The binder covered a patch of helices and adjoining loops on a DUF2087 domain-containing protein from Actinomycetes. This surface was largely polar, with arginines, aspartates and glutamates lying among a few nonpolar side chains.

Target sequence: MTSDKDFKKLVRARMLQTGENYTTARAALRADSAAAAAFWDKTVATFLRDDRLPHLPAKRRARVVVLIELLDLFNPGVVYSEREVSQLLAQVHDDFASLRRELVDYGLLQRADGHYQVAAQFPTPGPAVAPEIPRGAAQRFTEVTRG

The starting design was a 63-residue minibinder that faced the target with two helices.

Starting sequence: MRFKYSKEDEELYFELYDIFSDIVIEAYLKGKFGDDREEFYKLKEKLAKEFVDFLDEFLKSRR

All structures and binding outcomes here were computed predictions, with no experiment behind them. Each variant carried mutations in the binder and was compared with the reference, meaning the best design up to that point.

## Variant 1

Mutating phenylalanine 14 to leucine, serine 21 to aspartate, arginine 37 to glutamate and valine 52 to phenylalanine placed predicted binding far below the starting reference.

On the first helix, Phe14 had rested against target Arg83, Ser86, Gln87, Ala90 and Phe96, a site that leucine may fill less well. On the second, Arg37 had formed a salt bridge with target Glu102, which glutamate would tend to repel. Binder Ser21 and Val52 had only grazed the target. The variant could not be placed reliably, so these explanations remained inferences.

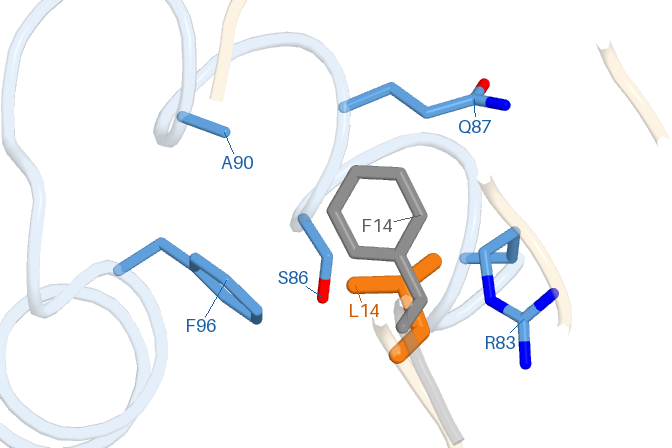
Phenylalanine 14 to leucine, overlaid on the reference pose, with the old side chain gray, the new one orange, and target Arg83, Ser86, Gln87, Ala90 and Phe96 blue. Only one of the repeated predictions is pictured each time, with dashes for its possible hydrogen bonds; the text follows the consensus of the predictions, so the two can differ.

## Variant 2

Against the reference, arginine 2 to glutamine with alanine 48 to arginine was predicted to lose heavily on binding.

Arg2, in the binder's opening loop, had paired with target Asp94, and glutamine lacked the charge to do so. Ala48, on the second helix, had sat against target Asp95, where arginine may have been too bulky despite its complementary charge. No dependable complex emerged to settle the matter.

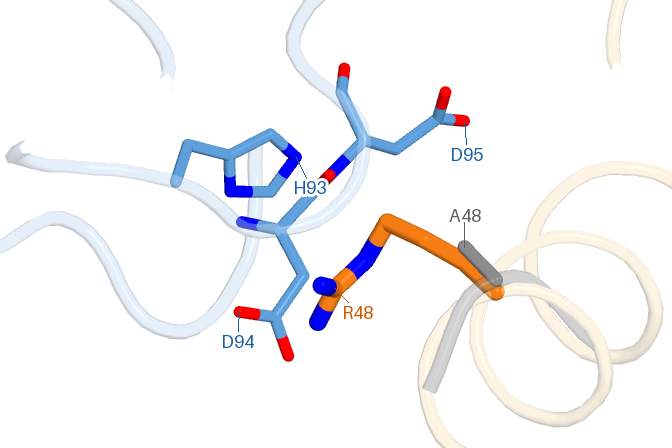
Alanine 48 to arginine, overlaid on the reference pose beside target His93, Asp94 and Asp95.

## Variant 3

With arginine 2 mutated to glycine and phenylalanine 14 to tyrosine, predicted affinity fell sharply.

Glycine removed the side chain that had bridged to target Asp94 and probably loosened the loop, while tyrosine added a hydroxyl to a well-surrounded ring. The binder's position became uncertain, and neither mutation could be blamed separately.

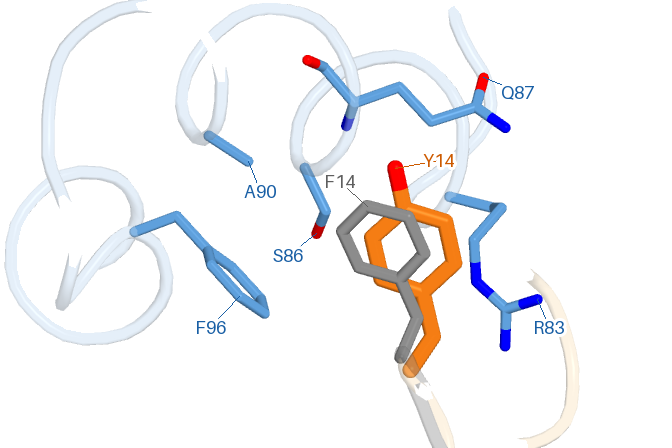
Phenylalanine 14 to tyrosine, overlaid on the reference pose among target Arg83, Gln87, Ala90 and Phe96.

## Variant 4

This variant combined tyrosine 17 to methionine, arginine 37 to asparagine, glutamate 38 to leucine and alanine 48 to methionine, and was modelled as a far looser binder than the reference.

Tyr17, on the first helix, had hydrogen-bonded to target Asp95 and lain across Asp95, Phe96 and Ala97. The mutations removed its hydroxyl and the charge that paired with target Glu102. They also put a nonpolar residue by target Ala58 and a larger one by Asp95. Any of these might explain why no convincing binding mode was found.

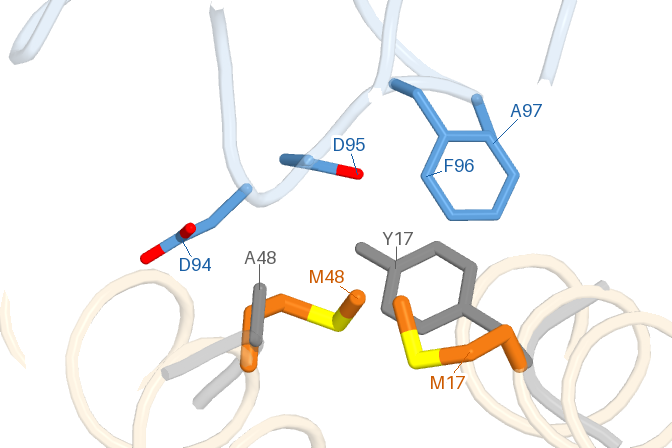
Tyrosine 17 to methionine and alanine 48 to methionine, overlaid on the reference pose near target Asp94, Asp95, Phe96 and Ala97.

## Variant 5

Taken together, phenylalanine 14 to tyrosine and serine 21 to aspartate appeared to favor predicted binding strongly, and both entered the reference.

Tyr14 kept the same target neighbours as phenylalanine. Where Ser21 had only brushed the surface from the first helix, Asp21 packed against target Ala97 and formed a salt bridge with Arg101, despite lying near the like-charged Asp95. Binder Tyr17 also gained a hydrogen bond to the backbone of target Asp94.

The salt bridge was a plausible source of the gain, although neither mutation was tested alone. Each had already appeared in a losing variant, so its companions evidently mattered.

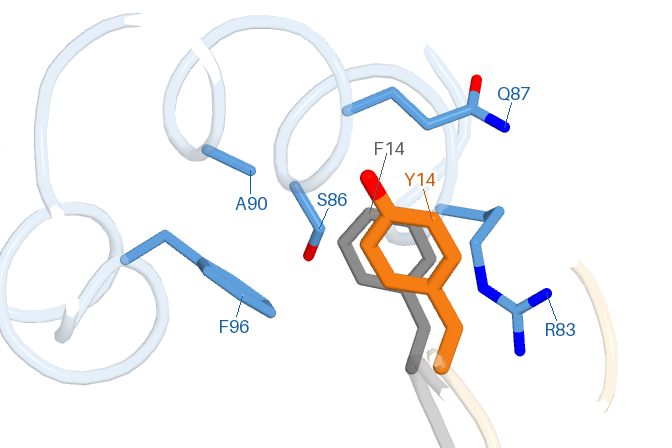
Phenylalanine 14 to tyrosine, with target Arg83, Ser86, Gln87, Ala90 and Phe96.

## Variant 6

Mutating glutamate 10 to asparagine and lysine 44 to glutamine put computed binding far below the new reference.

Glu10, on the first helix, had hydrogen-bonded to target Gln87. Lys44, on the second, had made a salt bridge with target Asp95 and a hydrogen bond with Ser98. Asparagine may have been too short, and neutral glutamine could not replace the charge pairing, but there was no trustworthy pose in which to check.

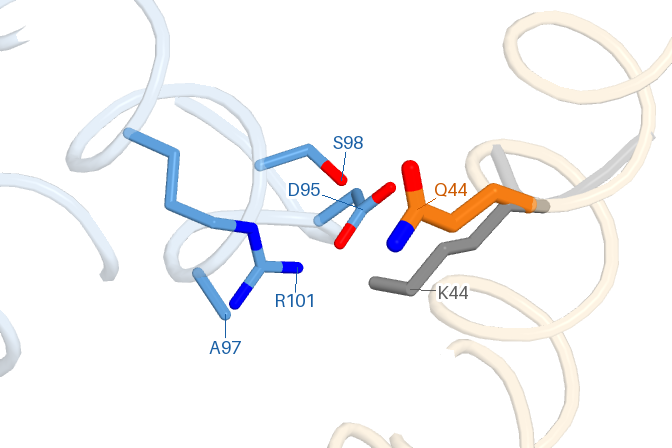
Lysine 44 to glutamine, overlaid on the reference pose near target Asp95, Ala97, Ser98 and Arg101.

## Variant 7

Against the reference, methionine 1 to glycine, tyrosine 14 to histidine, aspartate 21 to phenylalanine and glutamate 45 to asparagine together lost by a wide margin in predicted binding.

Binder Met1 had made little contact, but the other sites were well engaged. Histidine offered a smaller, more polar ring to the patch around target Phe96, and phenylalanine could not form a salt bridge with target Arg101. Glu45, on the second helix, had hydrogen-bonded to target His55 and the backbone of Leu56, which asparagine might not reach. The modelled complex was unreliable.

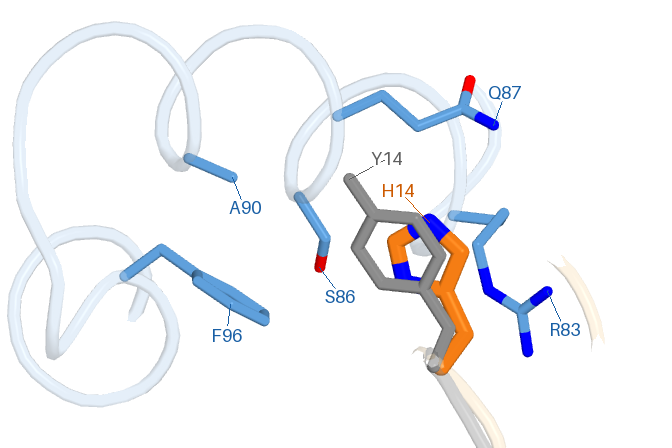
Tyrosine 14 to histidine, overlaid on the reference pose among target Arg83, Gln87, Ala90 and Phe96.

## Variant 8

Under aspartate 21 to asparagine and glutamate 45 to phenylalanine, expected affinity dropped steeply.

Asparagine kept roughly the shape of aspartate without its charge attraction to target Arg101. Phenylalanine could not reproduce the hydrogen bonds to target His55 and Leu56. Losing these two carboxylates again left no clear binding mode, suggesting that at least one was important.

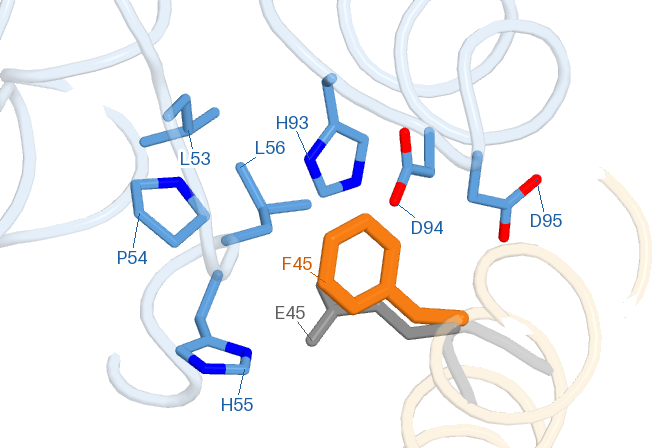
Glutamate 45 to phenylalanine, overlaid on the reference pose near target His55, Leu56, His93 and their neighbours.

## Variant 9

The mutations here were glutamate 11 to threonine and glutamate 38 to isoleucine, and the result was predicted to bind far more loosely than the reference.

Glu11, on the first helix, had formed a salt bridge with target Arg83, whereas Glu38, on the second, had scarcely reached target Ala58. The lost bridge may have mattered, and both replacements were beta-branched residues, which tend to suit helices poorly. The variant found no well-defined position on the target.

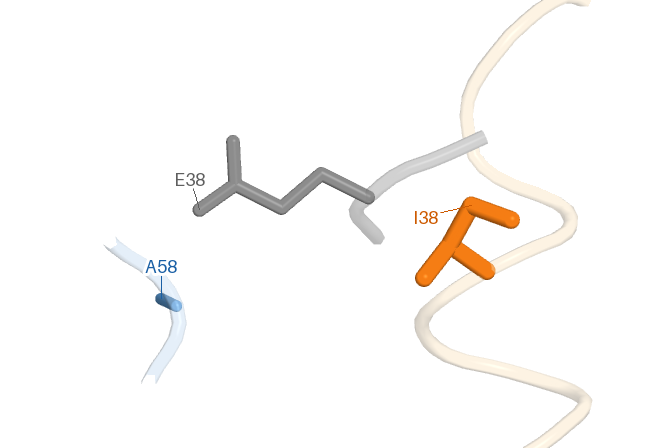
Glutamate 38 to isoleucine, overlaid on the reference pose beside target Ala58.

## Variant 10

As a group, tyrosine 14 to phenylalanine, isoleucine 25 to tyrosine, lysine 32 to glutamate and aspartate 35 to isoleucine appeared to favor binding in the prediction. All four were carried forward.

The restored Phe14 occupied the same patch, and Tyr25, on the first helix, lay against target Arg101 as isoleucine had. An aromatic face can suit arginine's flat charged group, which may have helped. Binder loop positions 32 and 35 had no lasting target contact before or after.

Elsewhere, binder Met1 gained a backbone-to-backbone hydrogen bond with target Ala90, and binder Tyr41 and Val52 settled against target Glu102 and Asp94, respectively. No single mutation could be credited.

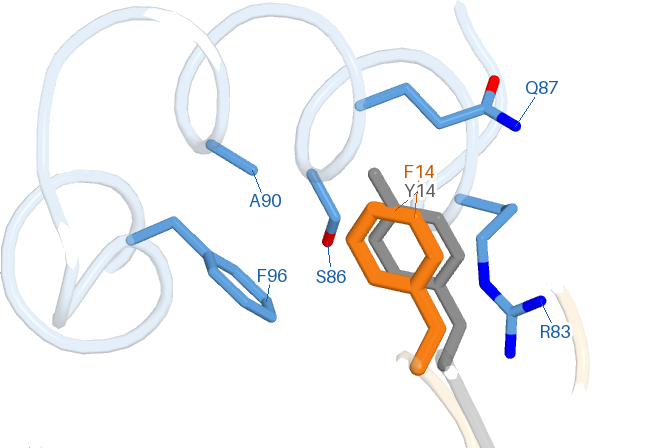
Tyrosine 14 to phenylalanine, with target Arg83, Ser86, Gln87, Ala90 and Phe96.

## Variant 11

Mutating tyrosine 25 to methionine and valine 52 to isoleucine left predicted binding far below the updated reference.

Methionine replaced the ring beside target Arg101 with a flexible chain, and isoleucine added bulk where the second helix met target Asp94. Either could have disturbed the fit, though without a credible pose the size of the loss was hard to explain.

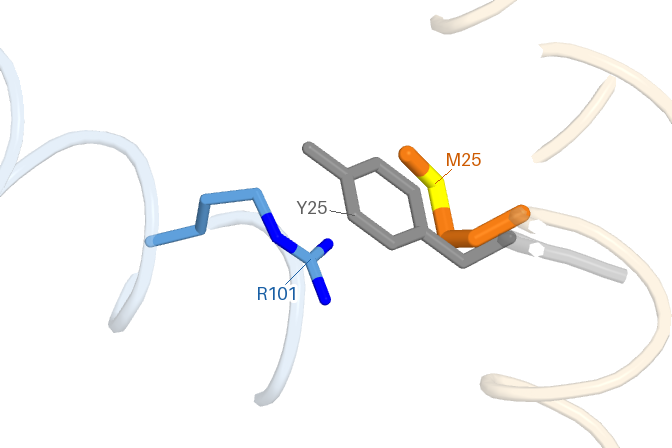
Tyrosine 25 to methionine, with target Arg101.

## Variant 12

Against the reference, a variant with leucine 29 to tyrosine, lysine 30 to serine, glycine 31 to aspartate and lysine 60 to arginine was expected to lose badly on binding.

None of these positions held a persistent target contact in either design. Elsewhere, binder Glu10 lost its hydrogen bond to target Gln87, and binder Arg37 lost a salt bridge with target Asp105. Binder Tyr25 gained a hydrogen bond to target Ser98, and binder Tyr41 gained packing against target Arg63. The effect therefore seemed indirect. Replacing Gly31, in the loop after the first helix, may have altered how the helices sat.

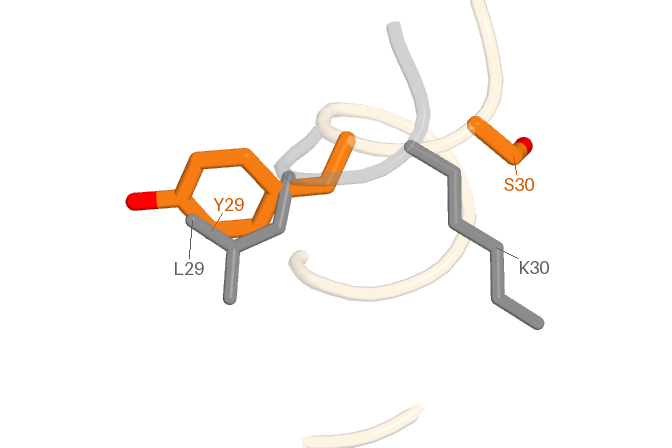
Leucine 29 to tyrosine and lysine 30 to serine, with no target residue near enough to draw.

## Variant 13

With arginine 2 mutated to histidine and tyrosine 17 to serine, predicted affinity held about steady, and the reference was kept.

His2 only skimmed target Asp94, giving up the salt bridge. Ser17 still touched target Phe96 but lacked the hydrogen bond to Asp95. Among other shifts, binder Met1 lost its backbone bond, binder Asp18 switched its salt bridge from target Arg83 to Arg100, and binder Arg37 moved from near target Arg63 to rest on Arg60. Neither Arg2 nor Tyr17 seemed essential to this binder, although earlier variants that replaced them had fared poorly.

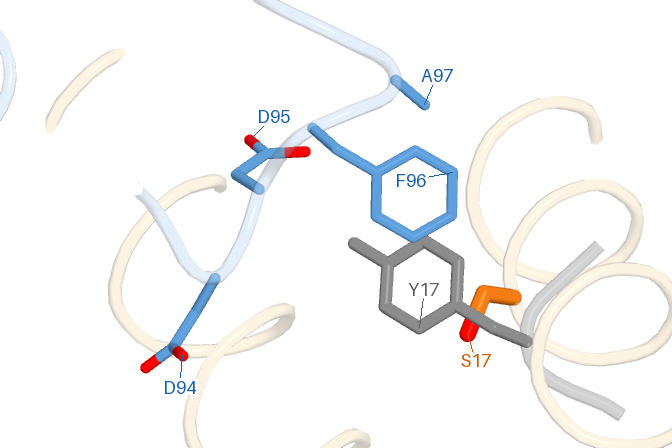
Tyrosine 17 to serine, with target Asp94, Asp95, Phe96 and Ala97.

## Variant 14

This variant carried tyrosine 17 to leucine, glutamate 38 to tyrosine, lysine 42 to isoleucine and lysine 44 to tyrosine, and was computed to be a much looser binder than the reference.

In the reference, Glu38 had paired with target Lys59 and Lys44 with target Asp95, while Lys42 had hardly met the target. Since serine had been tolerated at position 17, removing those second-helix salt bridges seemed the likelier cause. A poor fit for leucine remained possible, as the binding geometry was unresolved.

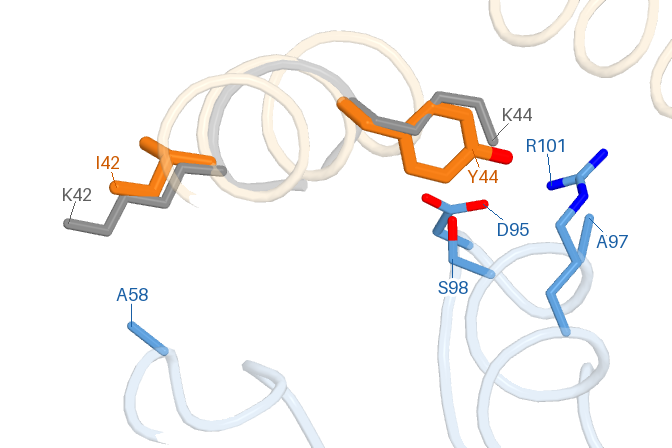
Lysine 44 to tyrosine and lysine 42 to isoleucine, overlaid on the reference pose near target Ala58, Asp95, Ser98 and Arg101.

## Variant 15

Taken as a pair, phenylalanine 14 to leucine and aspartate 21 to phenylalanine appeared to disfavor predicted binding strongly.

The variant gave up both the ring beside target Phe96 and the salt bridge to target Arg101, and could not be positioned with confidence. Each mutation had featured in an earlier large loss, consistent with a preference for an aromatic residue at 14 and an acid at 21, though neither was isolated.

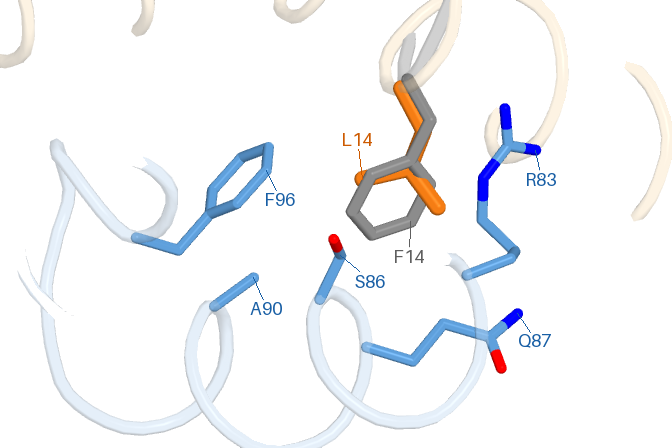
Phenylalanine 14 to leucine, overlaid on the reference pose among target Arg83, Gln87, Ala90 and Phe96.

## Variant 16

Mutating glutamate 15 to lysine and alanine 48 to serine placed predicted binding above the reference, and both mutations were kept.

On the first helix, Lys15 made only glancing contact with target Arg83, as glutamate had. Ser48 stayed against target Asp95, where a small polar side chain may suit the carboxylate. Binder Tyr17 regained packing against target Asp95 and Ala97. Binder Asp18 and Arg37 lost salt bridges with target Arg83 and Glu102, respectively, and Arg37 also left the like-charged target Arg63. These mixed changes did not clearly explain the gain.

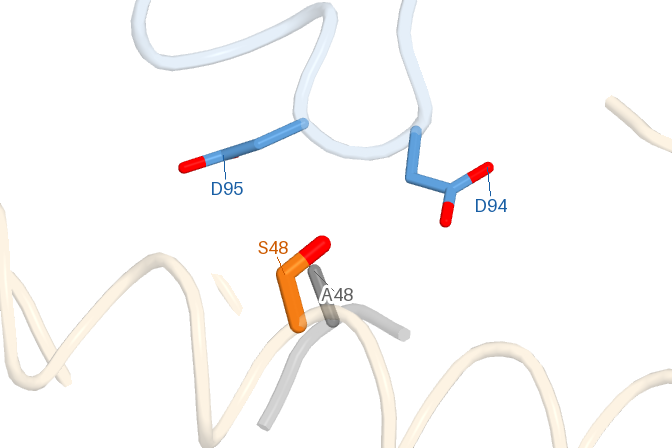
Alanine 48 to serine, with target Asp94 and Asp95.

## The resulting design

Variant 16 was the best overall, with a confidently modelled interface and far better predicted binding than the start. It retained glutamate 15 to lysine, serine 21 to aspartate, isoleucine 25 to tyrosine, lysine 32 to glutamate, aspartate 35 to isoleucine and alanine 48 to serine.

Final sequence: MRFKYSKEDEELYFKLYDIFDDIVYEAYLKGEFGIDREEFYKLKEKLSKEFVDFLDEFLKSRR

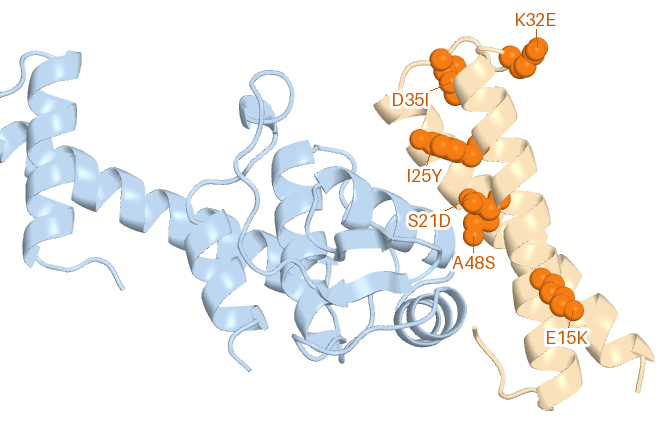
The whole final complex, with the target pale blue, the binder pale orange and side chains that differ from the start as orange spheres.

## What the predictions favored

On the binder's first helix, the predictions favored phenylalanine or tyrosine at 14, against the target patch formed by Arg83, Ser86, Gln87, Ala90 and Phe96. They also favored aspartate at 21 and tyrosine at 25, both meeting target Arg101. Acidic residues at 10, 11 and 18 engaged target Gln87, Arg83 and Arg100, respectively.

On the second helix, the preferred arrangement had lysine at 44 and a small residue, serine or alanine, at 48, both against target Asp95. Glutamates at 38 and 45 met target Lys59 and His55, while binder Tyr41 and Val52 supplied packing. Binder positions 2 and 17 showed some tolerance, accepting histidine and serine together.

The predictions argued against leucine or histidine at 14, bulky residues at 48, and uncharged replacements for binder Asp21, Glu38, Lys44 or Glu45. Changes away from the interface also carried risk, as in the variant that replaced Gly31. Because every variant combined mutations, these preferences applied most securely in the combinations tried.